# Fitting an antibody to a mixed surface on ClpS

This site on ClpS, the ATP-dependent Clp protease adapter protein, posed a mixed chemical problem. Its helices offered greasy methionine, valine and leucine side chains beside a charged glutamate, while its loops presented aspartates, tyrosines and backbone groups. An antibody Fv had to cover the nonpolar surface without stranding the polar atoms. All structures and outcomes here are model-based predictions, untested by experiment.

Target sequence: MFKVIMHNDDYTSMEFVVEMLMQVFHKSPTEANQIMLHIHFKGNGLCGVFPFEVAETKIAKVHATARAQGYPLRCSLAKA

Starting design: VH: EVQLQQSGAELVKPGASVKLSCTASGFPFRIAHIHWVKQRPEQGLEWIGRIRIRIGETKYDPKFQGKATITADTSSNSAYLQLSSLTSEDTAVYYCSREGSRGPLDYWGQGTLVTVSA VL: DIQMTQSPSSLSASLGGKVTITCKASQDIYKFLAWYQHKPGKGPRLLIHYAYLLHPGIPSRFSGSGSGRDYSFSISNLEPEDIATYYCLQSSGQPTFGGGTKLEIK

Backbone model:
């Protein structure tokens, strides 16, 4: 099982971070906002824990969507 | 420090066009999203549109479609707002601003006054 | 298109006092609301984003609150430099500004 970690940057909007947490990680609006604030204040945050292949697919989706809208948003993997 | 320096005041005739500039420093311009905002005398702020510089994508409020054209030049770290077919309704101060992670429009230029007079 | 209704359109208050300005959105904006100070001859200055988060360098006498469609902004311990026009902005969708509030000190 792997953690998907989302990283803060100075250019990706809070609105886009919430959108990704809801769309890709299926968070409720309340939970997505809480995670977004954690990323904003602590520099990164946990998006979820998944099997390796699922985690890779979700990261690829976040990166593709972010780049399609001109954002540098990045996610990474860590063993759970 | 983040700075957005705008070009000087313009006095132009009805029917003409004008191109305003906004030069950025203190942040990576190539990956920025730059917005333009209009303020007519004694009136509030209106969002015109924005450009996502990395991908060259623009979006405009429908009121400004056909009136405003937003471009950017990464070699000069500058965004531009061109206004066409000027009328007295276009007399206003025009601001550029940056989209950021700590606010939707976190740093602003000083504004450029455009006066449309016969 | 999300409409923002800001009130009041003007205010008069005393030095050292407190004022409150409100913005109401036509739909839920999920706290994606910012407050700006605007003085003639200068660009607007971001004070608050995400309804209540102070922008770096902004004094704590500025505050914001709200959720859903209803948002408030307050200035306590009013100072002469607070004479300005104040605007809200929603960024949940295409950005839209409130109509503004002119603040005067009497």
């Amino acid at each position: 099982m792997f953690k998907v970690i989302m990283h803060n940057d100075d250019y990706t909007s809070m609105e886009f971070v919430v959108e990704m947490l809801m769309q890709v990680f299926h968070k409720s609006p309340t939970e997505a906002n809480q995670i977004m604030l954690h990323i904003h204040f602590k520099g990164n945050g946990l998006c979820g824990v998944f099997p390796f292949e699922v985690a890779e697919t979700k990261i690829a989706k976040v990166h593709a969507t972010a780049r399609a809208q001109g954002y540098p948003l990045r996610c990474s993997l860590a063993k759970a | 420090e983040v700075q957005l320096q705008q070009s000087g005041a313009e006095l132009v005739k009805p029917g003409a066009s004008v191109k305003l500039s906004c030069t950025a420093s203190g942040f990576p311009f190539r990956i920025a999203h730059i917005h333009w905002v209009k303020q007519r005398p004694e009136q509030g702020l209106e969002w015109i549109g924005r450009i996502r510089i990395r991908i060259g994508e623009t979006k405009y409020d429908p009121k400004f479609q056909g009136k405003a054209t937003i471009t950017a030049d990464t070699s000069s770290n500058s965004a531009y707002l061109q206004l066409s077919s000027l009328t007295s309704e276009d007399t206003a101060v025009y601001y550029c601003s940056r989209e950021g992670s700590r606010g939707p429009l976190d740093y602003w230029g000083q504004g450029t006054l455009v006066t449309v007079s016969a | 298109d999300i409409q923002m209704t800001q009130s009041p359109s003007s205010l008069s208050a005393s030095l050292g006092g407190k004022v409150t300005i409100t913005c109401k959105a036509s739909q839920d904006i999920y706290k994606f609301l910012a407050w700006y100070q605007h003085k003639p001859g200068k660009g607007p200055r971001l004070l608050i984003h995400y309804a209540y988060l102070l922008h770096p360098g902004i004094p704590s006498r500025f505050s914001g609150s709200g959720s859903g469609r209803d948002y408030s902004f307050s200035i306590s311990n009013l100072e002469p430099e607070d004479i300005a026009t104040y605007y809200c902005l929603q960024s949940s969708g295409q950005p839209t500004f409130g109509g503004g509030t002119k603040l005067e000190i009497k």

Binder residues are marked HC (heavy chain) or LC (light chain), and unmarked residues are the target's. Numbering is sequential along each chain. Every step was compared with the current lead, initially the starting design, whose HC lay mainly over the loops around Y11 and G70 and whose LC faced the helices bearing M14 and L37.

## HC S101N/LC S91R

For HC S101N/LC S91R, predicted binding showed a loss relative to the current lead. In CDR-H3, HC S101 had hydrogen-bonded to the D9 and D10 backbone, whereas asparagine rested against Y11. In CDR-L3, arginine turned the hydrogen bond from LC S91 to E15 into a salt bridge. However, the pose shifted and CDR-H1 lost Y11, suggesting that the larger pair fitted poorly.

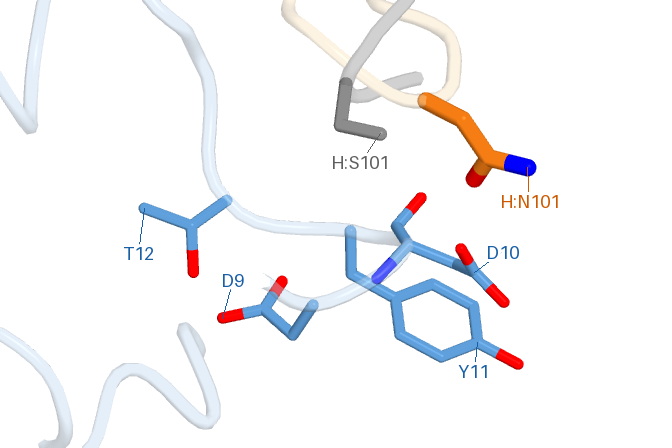
HC S101N near target D9, D10, Y11 and T12, with the old side chain gray, the new one orange and the target's residues blue. Dashes in these pictures mark polar contacts in a single prediction; the text goes by what most predictions agree on, which may be fewer bonds.

## LC Y50S

The prediction for LC Y50S was sharply reduced binding. This CDR-L2 tyrosine had lain against M14, N33, M36 and L37 and hydrogen-bonded to N33. With serine, no reliable pose emerged. Serine keeps a hydroxyl but lacks the ring's reach and nonpolar surface, which probably anchored the LC.

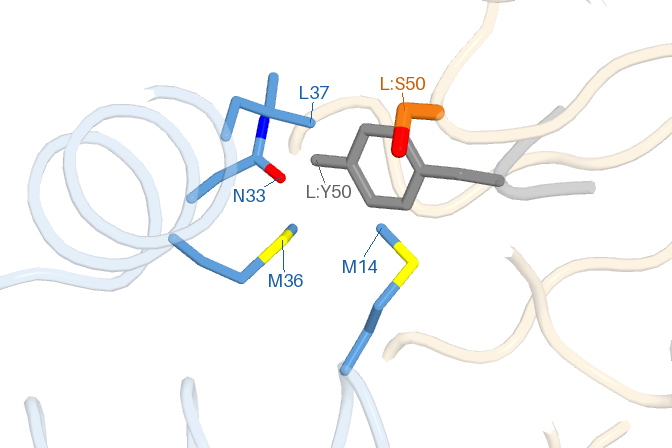
LC Y50S with target M14, N33, M36 and L37.

## HC I31L

With HC I31L, the binder was expected to hold the target much as before. Both isomers leaned on Y11 from CDR-H1, so this contact seemed indifferent to where the side chain branched. The change was not kept.

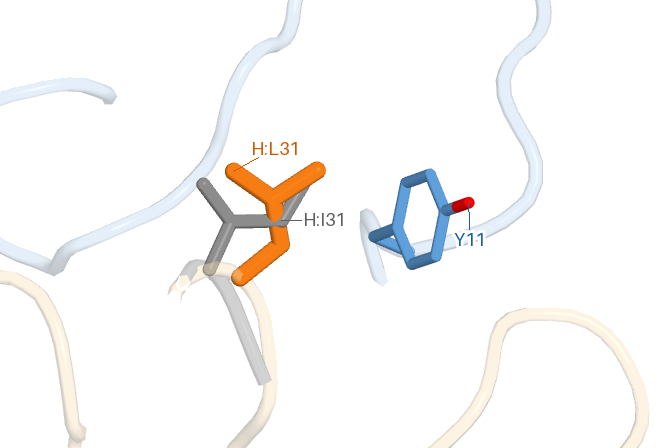
HC I31L beside target Y11.

## HC G100K

Modelled binding for HC G100K fell below that of the current lead. The CDR-H3 glycine had grazed D10 and S13. Lysine settled against D10 without forming a salt bridge, and HC H33 lost its hydrogen bond to the G70 backbone. The long side chain may have disturbed its neighbours for little return.

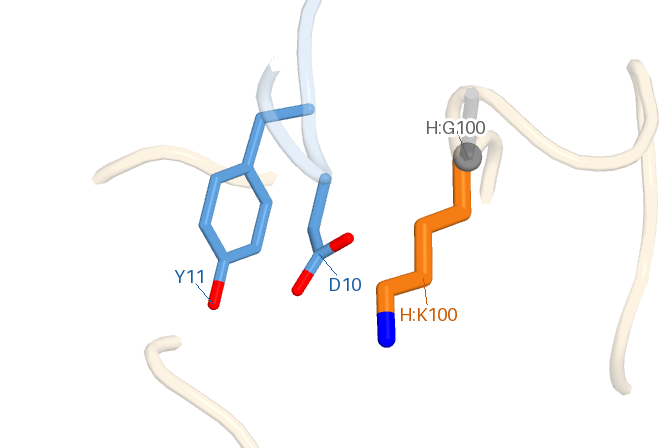
HC G100K near target D10 and Y11.

## HC I55E/HC R98S/LC S91H

HC I55E/HC R98S/LC S91H was predicted to reduce binding greatly. In CDR-H2, HC I55 had rested on Q69 and G70, and glutamate hydrogen-bonded to their backbone. But HC S98 gave up a faint CDR-H3 contact with Y11, LC H91 only brushed E15, and HC S101 lost its backbone partners at D9 and D10. The new bonds apparently could not repay these losses.

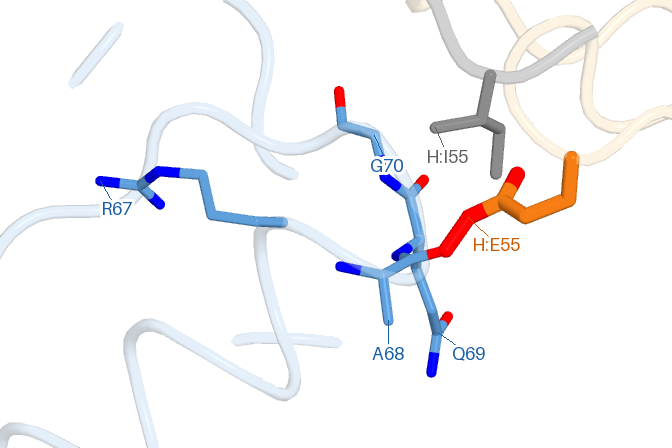
HC I55E with target R67, A68, Q69 and G70.

## HC R54V/HC S101H/LC Y50I

With HC R54V/HC S101H/LC Y50I, the binder was expected to bind less avidly. Valine removed a CDR-H2 positive charge near R67 and met G70. HC H101 hydrogen-bonded to N8, H40 and the D9 and T12 backbone. LC I50, however, kept only M14 from the tyrosine's patch, a loss that plausibly outweighed the additions.

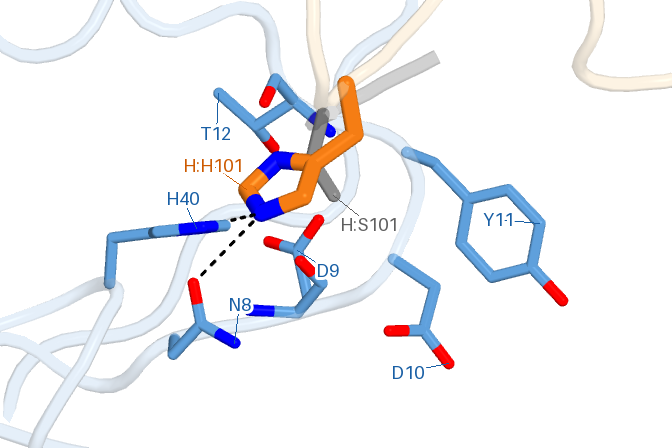
HC S101H among target N8, D9, D10, Y11, T12 and H40.

## HC R52N/HC G100K

For HC R52N/HC G100K, the computed result was a loss against the current lead. HC R52 in CDR-H2 had lain against Q69, while the shorter asparagine merely skimmed that region. Lysine hardly reached D10, HC S101 loosened its hold there, and HC H33 again lost its G70 bond. Since the lysine had fared poorly alone, the asparagine's share was unclear.

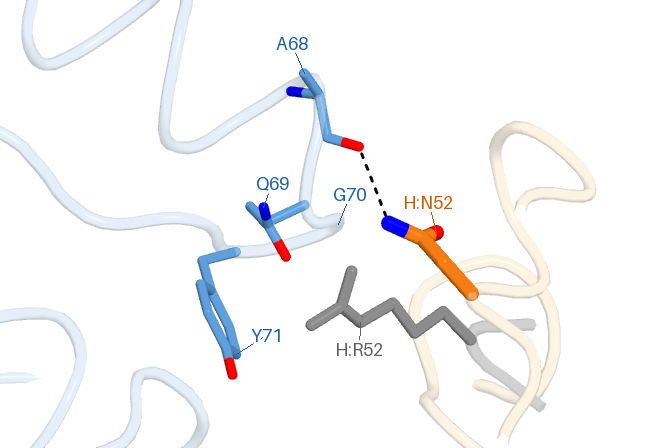
HC R52N near target A68, Q69, G70 and Y71.

## HC H33L/LC F32K

The predicted effect of HC H33L/LC F32K was a large drop in binding, with no dependable pose. HC H33 in CDR-H1 had bonded to the G70 backbone and touched Y71, while LC F32 in CDR-L1 had covered M14, E15 and V18. Leucine cannot hydrogen-bond through its side chain, and lysine offers no flat face, so either could have been responsible.

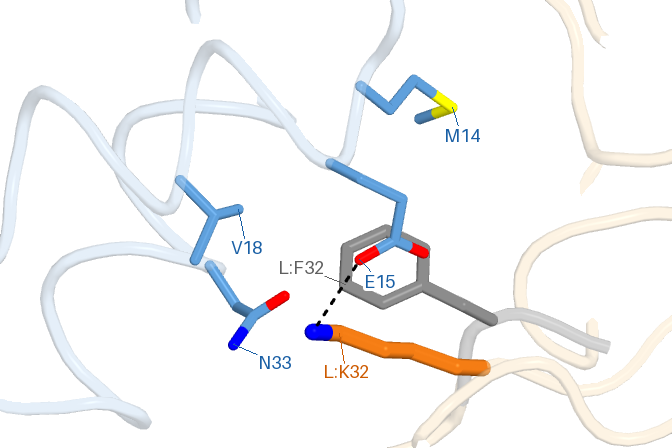
LC F32K with target M14, E15, V18 and N33.

## LC Y30Q

With LC Y30Q, the binder was expected to bind more avidly, and this variant became the current lead. The CDR-L1 tyrosine had only grazed N33, and glutamine lightly reached M22, P29 and N33. A flexible polar residue may suit this rim, though such faint contacts did not really explain the gain.

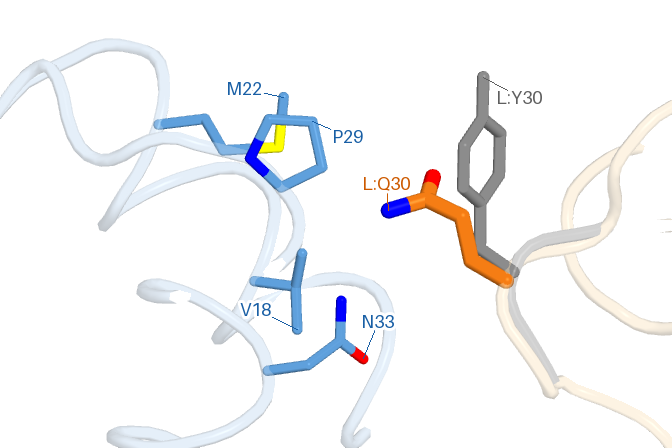
LC Y30Q near target V18, M22, P29 and N33.

## HC R54K/HC G100D

Predicted binding for HC R54K/HC G100D was about level with the current lead, which stayed. Lysine lacked the arginine's close approach to R67 but found no lasting partner. Aspartate, much like glycine, only skimmed the loop around D10. Glycine was thus apparently replaceable, at least in this pairing.

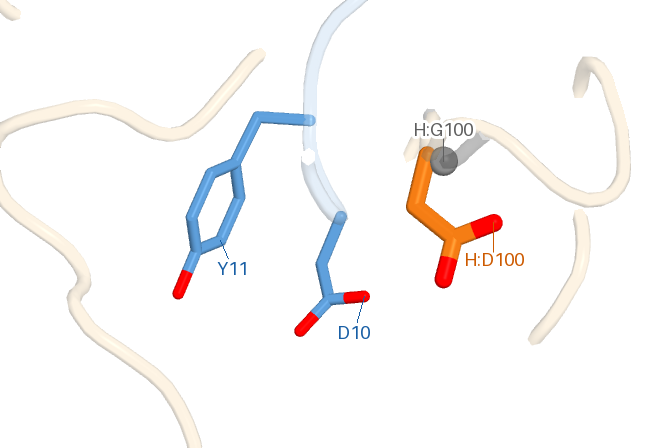
HC G100D near target D10 and Y11.

## HC R52H/HC I55M/LC F32I

HC R52H/HC I55M/LC F32I was predicted to weaken binding severely, and no trustworthy pose was found. In the current lead, HC R52 had bonded to the Q69 backbone, HC I55 had contacted Q69 and G70, and LC F32 had covered M14, E15 and V18. Isoleucine may be a poor substitute for a broad ring, but the CDR-H2 changes could also have contributed.

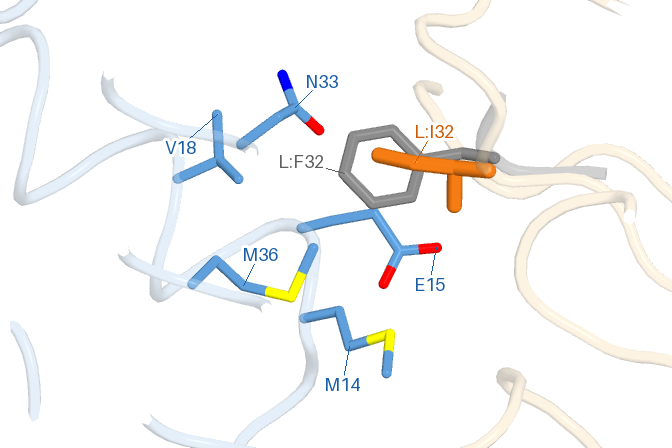
LC F32I, laid onto the earlier design's pose, with target M14, E15, V18, N33 and M36.

## HC R54S/LC Y50L/LC Y52F

With HC R54S/LC Y50L/LC Y52F, the modelled binder held the target less avidly. Serine removed the charge near R67 and brushed G70, while position LC 52 in CDR-L2 remained marginal beside L37. LC L50 preserved contact with M14, M36 and L37 but lost the N33 hydrogen bond, hinting that nonpolar bulk did only part of the tyrosine's job.

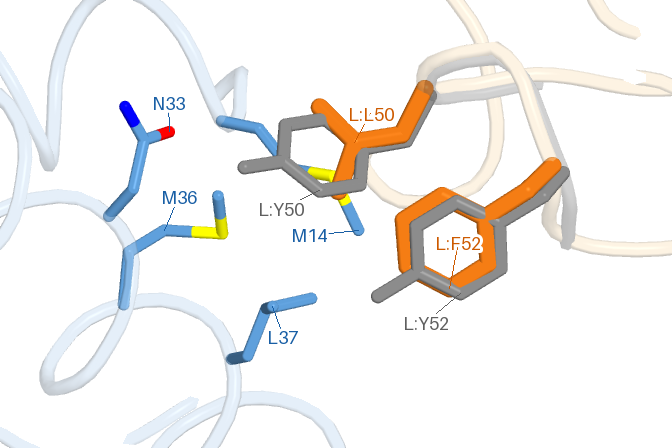
LC Y50L and LC Y52F with target M14, N33, M36 and L37.

## HC R52T/HC R102K/LC Q94P

For HC R52T/HC R102K/LC Q94P, predicted binding showed a gain, and all three changes entered the current lead. Threonine surrendered the arginine's Q69 backbone bond, lysine kept the CDR-H3 contact with H40, and neither glutamine nor proline engaged the target from CDR-L3. HC H33 and HC R54 settled against G70, although the former lost its bond there and HC I55 left Q69. These exchanges offered no clear explanation.

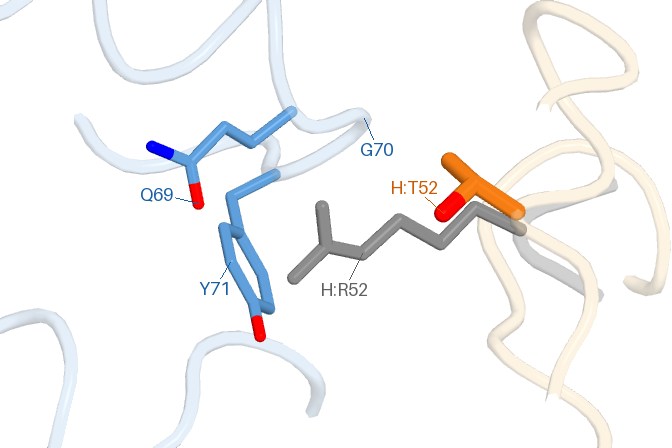
HC R52T near target Q69, G70 and Y71.

## HC G100I/LC H49L/LC L53M

The prediction for HC G100I/LC H49L/LC L53M was much weaker binding. HC I100 made no stable contact, and leucine lost the M14 contact of framework residue LC H49. In CDR-L2, methionine kept F41 and added M14. HC K102 gained bonds to N8 and the D9 backbone, but HC P28 left Y11 and HC H33 lost its bond to the Q69 backbone, suggesting a disrupted HC fit.

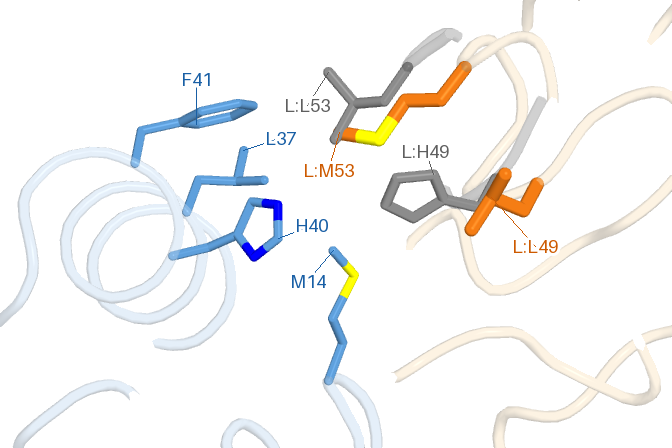
LC L53M and LC H49L with target M14, L37, H40 and F41.

## HC R98N/HC K102N/LC S91T

With HC R98N/HC K102N/LC S91T, the binder was expected to bind far less avidly. The shorter asparagines lost the faint Y11 contact and most of the H40 contact, respectively, while threonine retained the E15 hydrogen bond. Removing two positive charges near the acidic D9 and D10 may have mattered, but the contacts alone did not explain so large a drop.

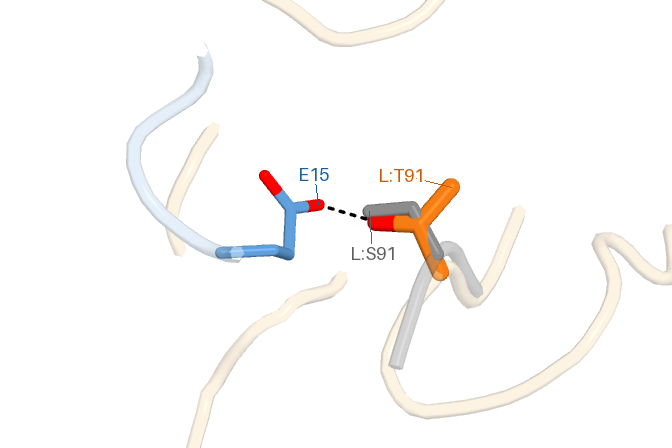
LC S91T beside target E15.

## HC P28T/HC E57N/HC K102R

Computed binding for HC P28T/HC E57N/HC K102R roughly matched the current lead, so none was kept. In CDR-H1, threonine added hydrogen bonds to the proline's contact with Y11. In CDR-H2, asparagine dropped a faint A68 contact, and arginine met H40 as lysine had. The new bonds may simply have replaced bonds to water.

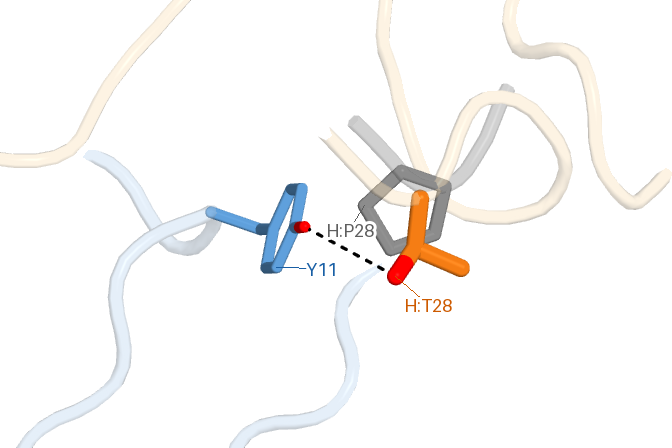
HC P28T beside target Y11.

## HC I31R/HC E57T

HC I31R/HC E57T was predicted to enhance binding, and both changes joined the current lead. Arginine, with its long aliphatic stem, kept the Y11 contact, while threonine let go of A68. HC S101 gained Y11, LC F32 reached M36 and LC S91 nestled against E15, although contacts with G70 and the D9 backbone lapsed. A more positive binder may suit this acidic region, but neither change was tested alone.

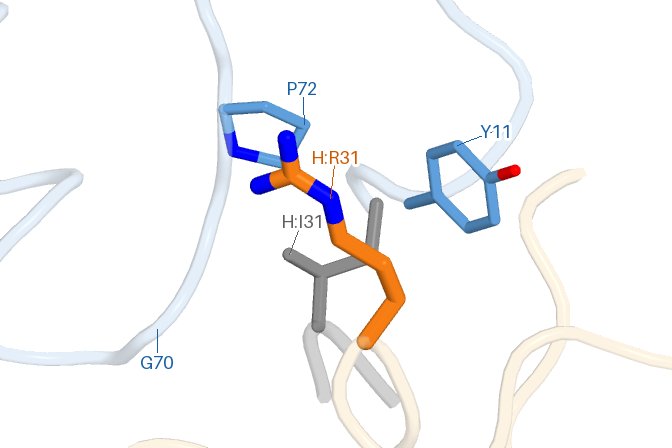
HC I31R with target Y11, G70 and P72.

## HC P28T/HC G103F/LC F32R

With HC P28T/HC G103F/LC F32R, the binder was expected to bind far more weakly, and no credible pose emerged. The threonine at the Y11 contact had been tolerated earlier. Suspicion therefore fell on phenylalanine crowding CDR-H3, where glycine had made no stable contact, or on arginine replacing the ring over M14, E15, V18 and M36.

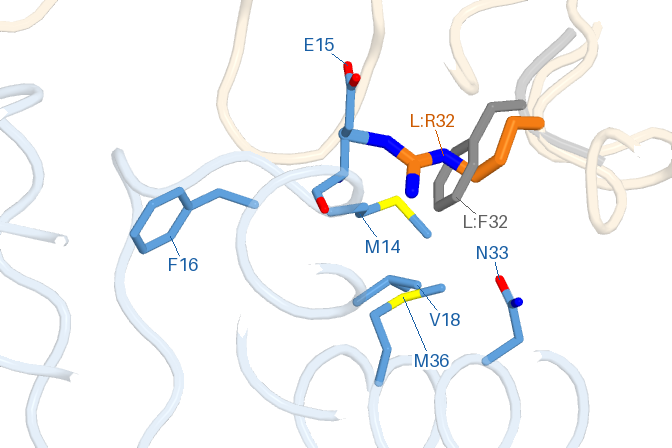
LC F32R with target M14, E15, F16, V18, N33 and M36.

## What this target wants from a binder

The best design carried HC I31R/HC R52T/HC E57T/HC R102K/LC Y30Q/LC Q94P. It had a confidently modelled interface and far better predicted binding than the start.

Final design: VH: EVQLQQSGAELVKPGASVKLSCTASGFPFRRAHIHWVKQRPEQGLEWIGRITIRIGTTKYDPKFQGKATITADTSSNSAYLQLSSLTSEDTAVYYCSREGSKGPLDYWGQGTLVTVSA VL: DIQMTQSPSSLSASLGGKVTITCKASQDIQKFLAWYQHKPGKGPRLLIHYAYLLHPGIPSRFSGSGSGRDYSFSISNLEPEDIATYYCLQSSGPPTFGGGTKLEIK

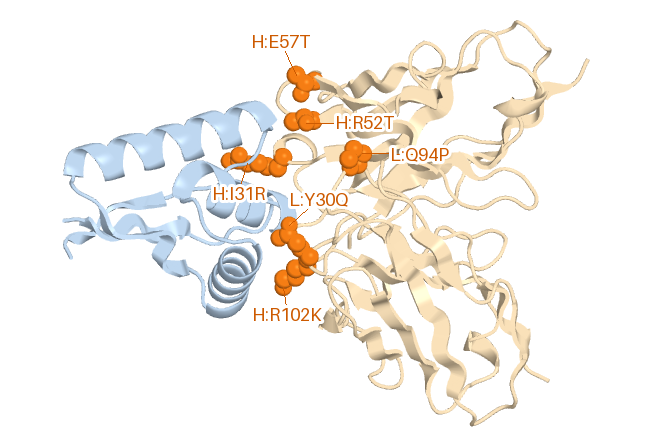
The final complex, with the target pale blue, the binder pale orange and side chains that differ from the start as orange spheres.

The predictions favor aromatic rings over the helices. The clearest case is LC Y50, which covers M14, M36 and L37 while bonding to N33. LC F32 probably matters too, since every variant replacing it lost its pose, though always alongside other changes. LC H49 and LC L53 extend the patch across M14 and F41.

At the polar positions, the predictions favor keeping small serines at LC 91, for E15, and HC 101, for the D10 backbone. HC H33 and HC E99 hold the Q69 backbone and Y71. A long basic residue suits HC 102 beside H40, and glutamine suits the rim at LC 30. The Y11 contacts at HC 28 and HC 31 tolerate more variety.

The predictions argue against removing the LC rings, placing lysine at HC 100 and, less certainly, losing HC R98. An added salt bridge or hydrogen bond is no assurance of better predicted binding when established contacts are given up for it.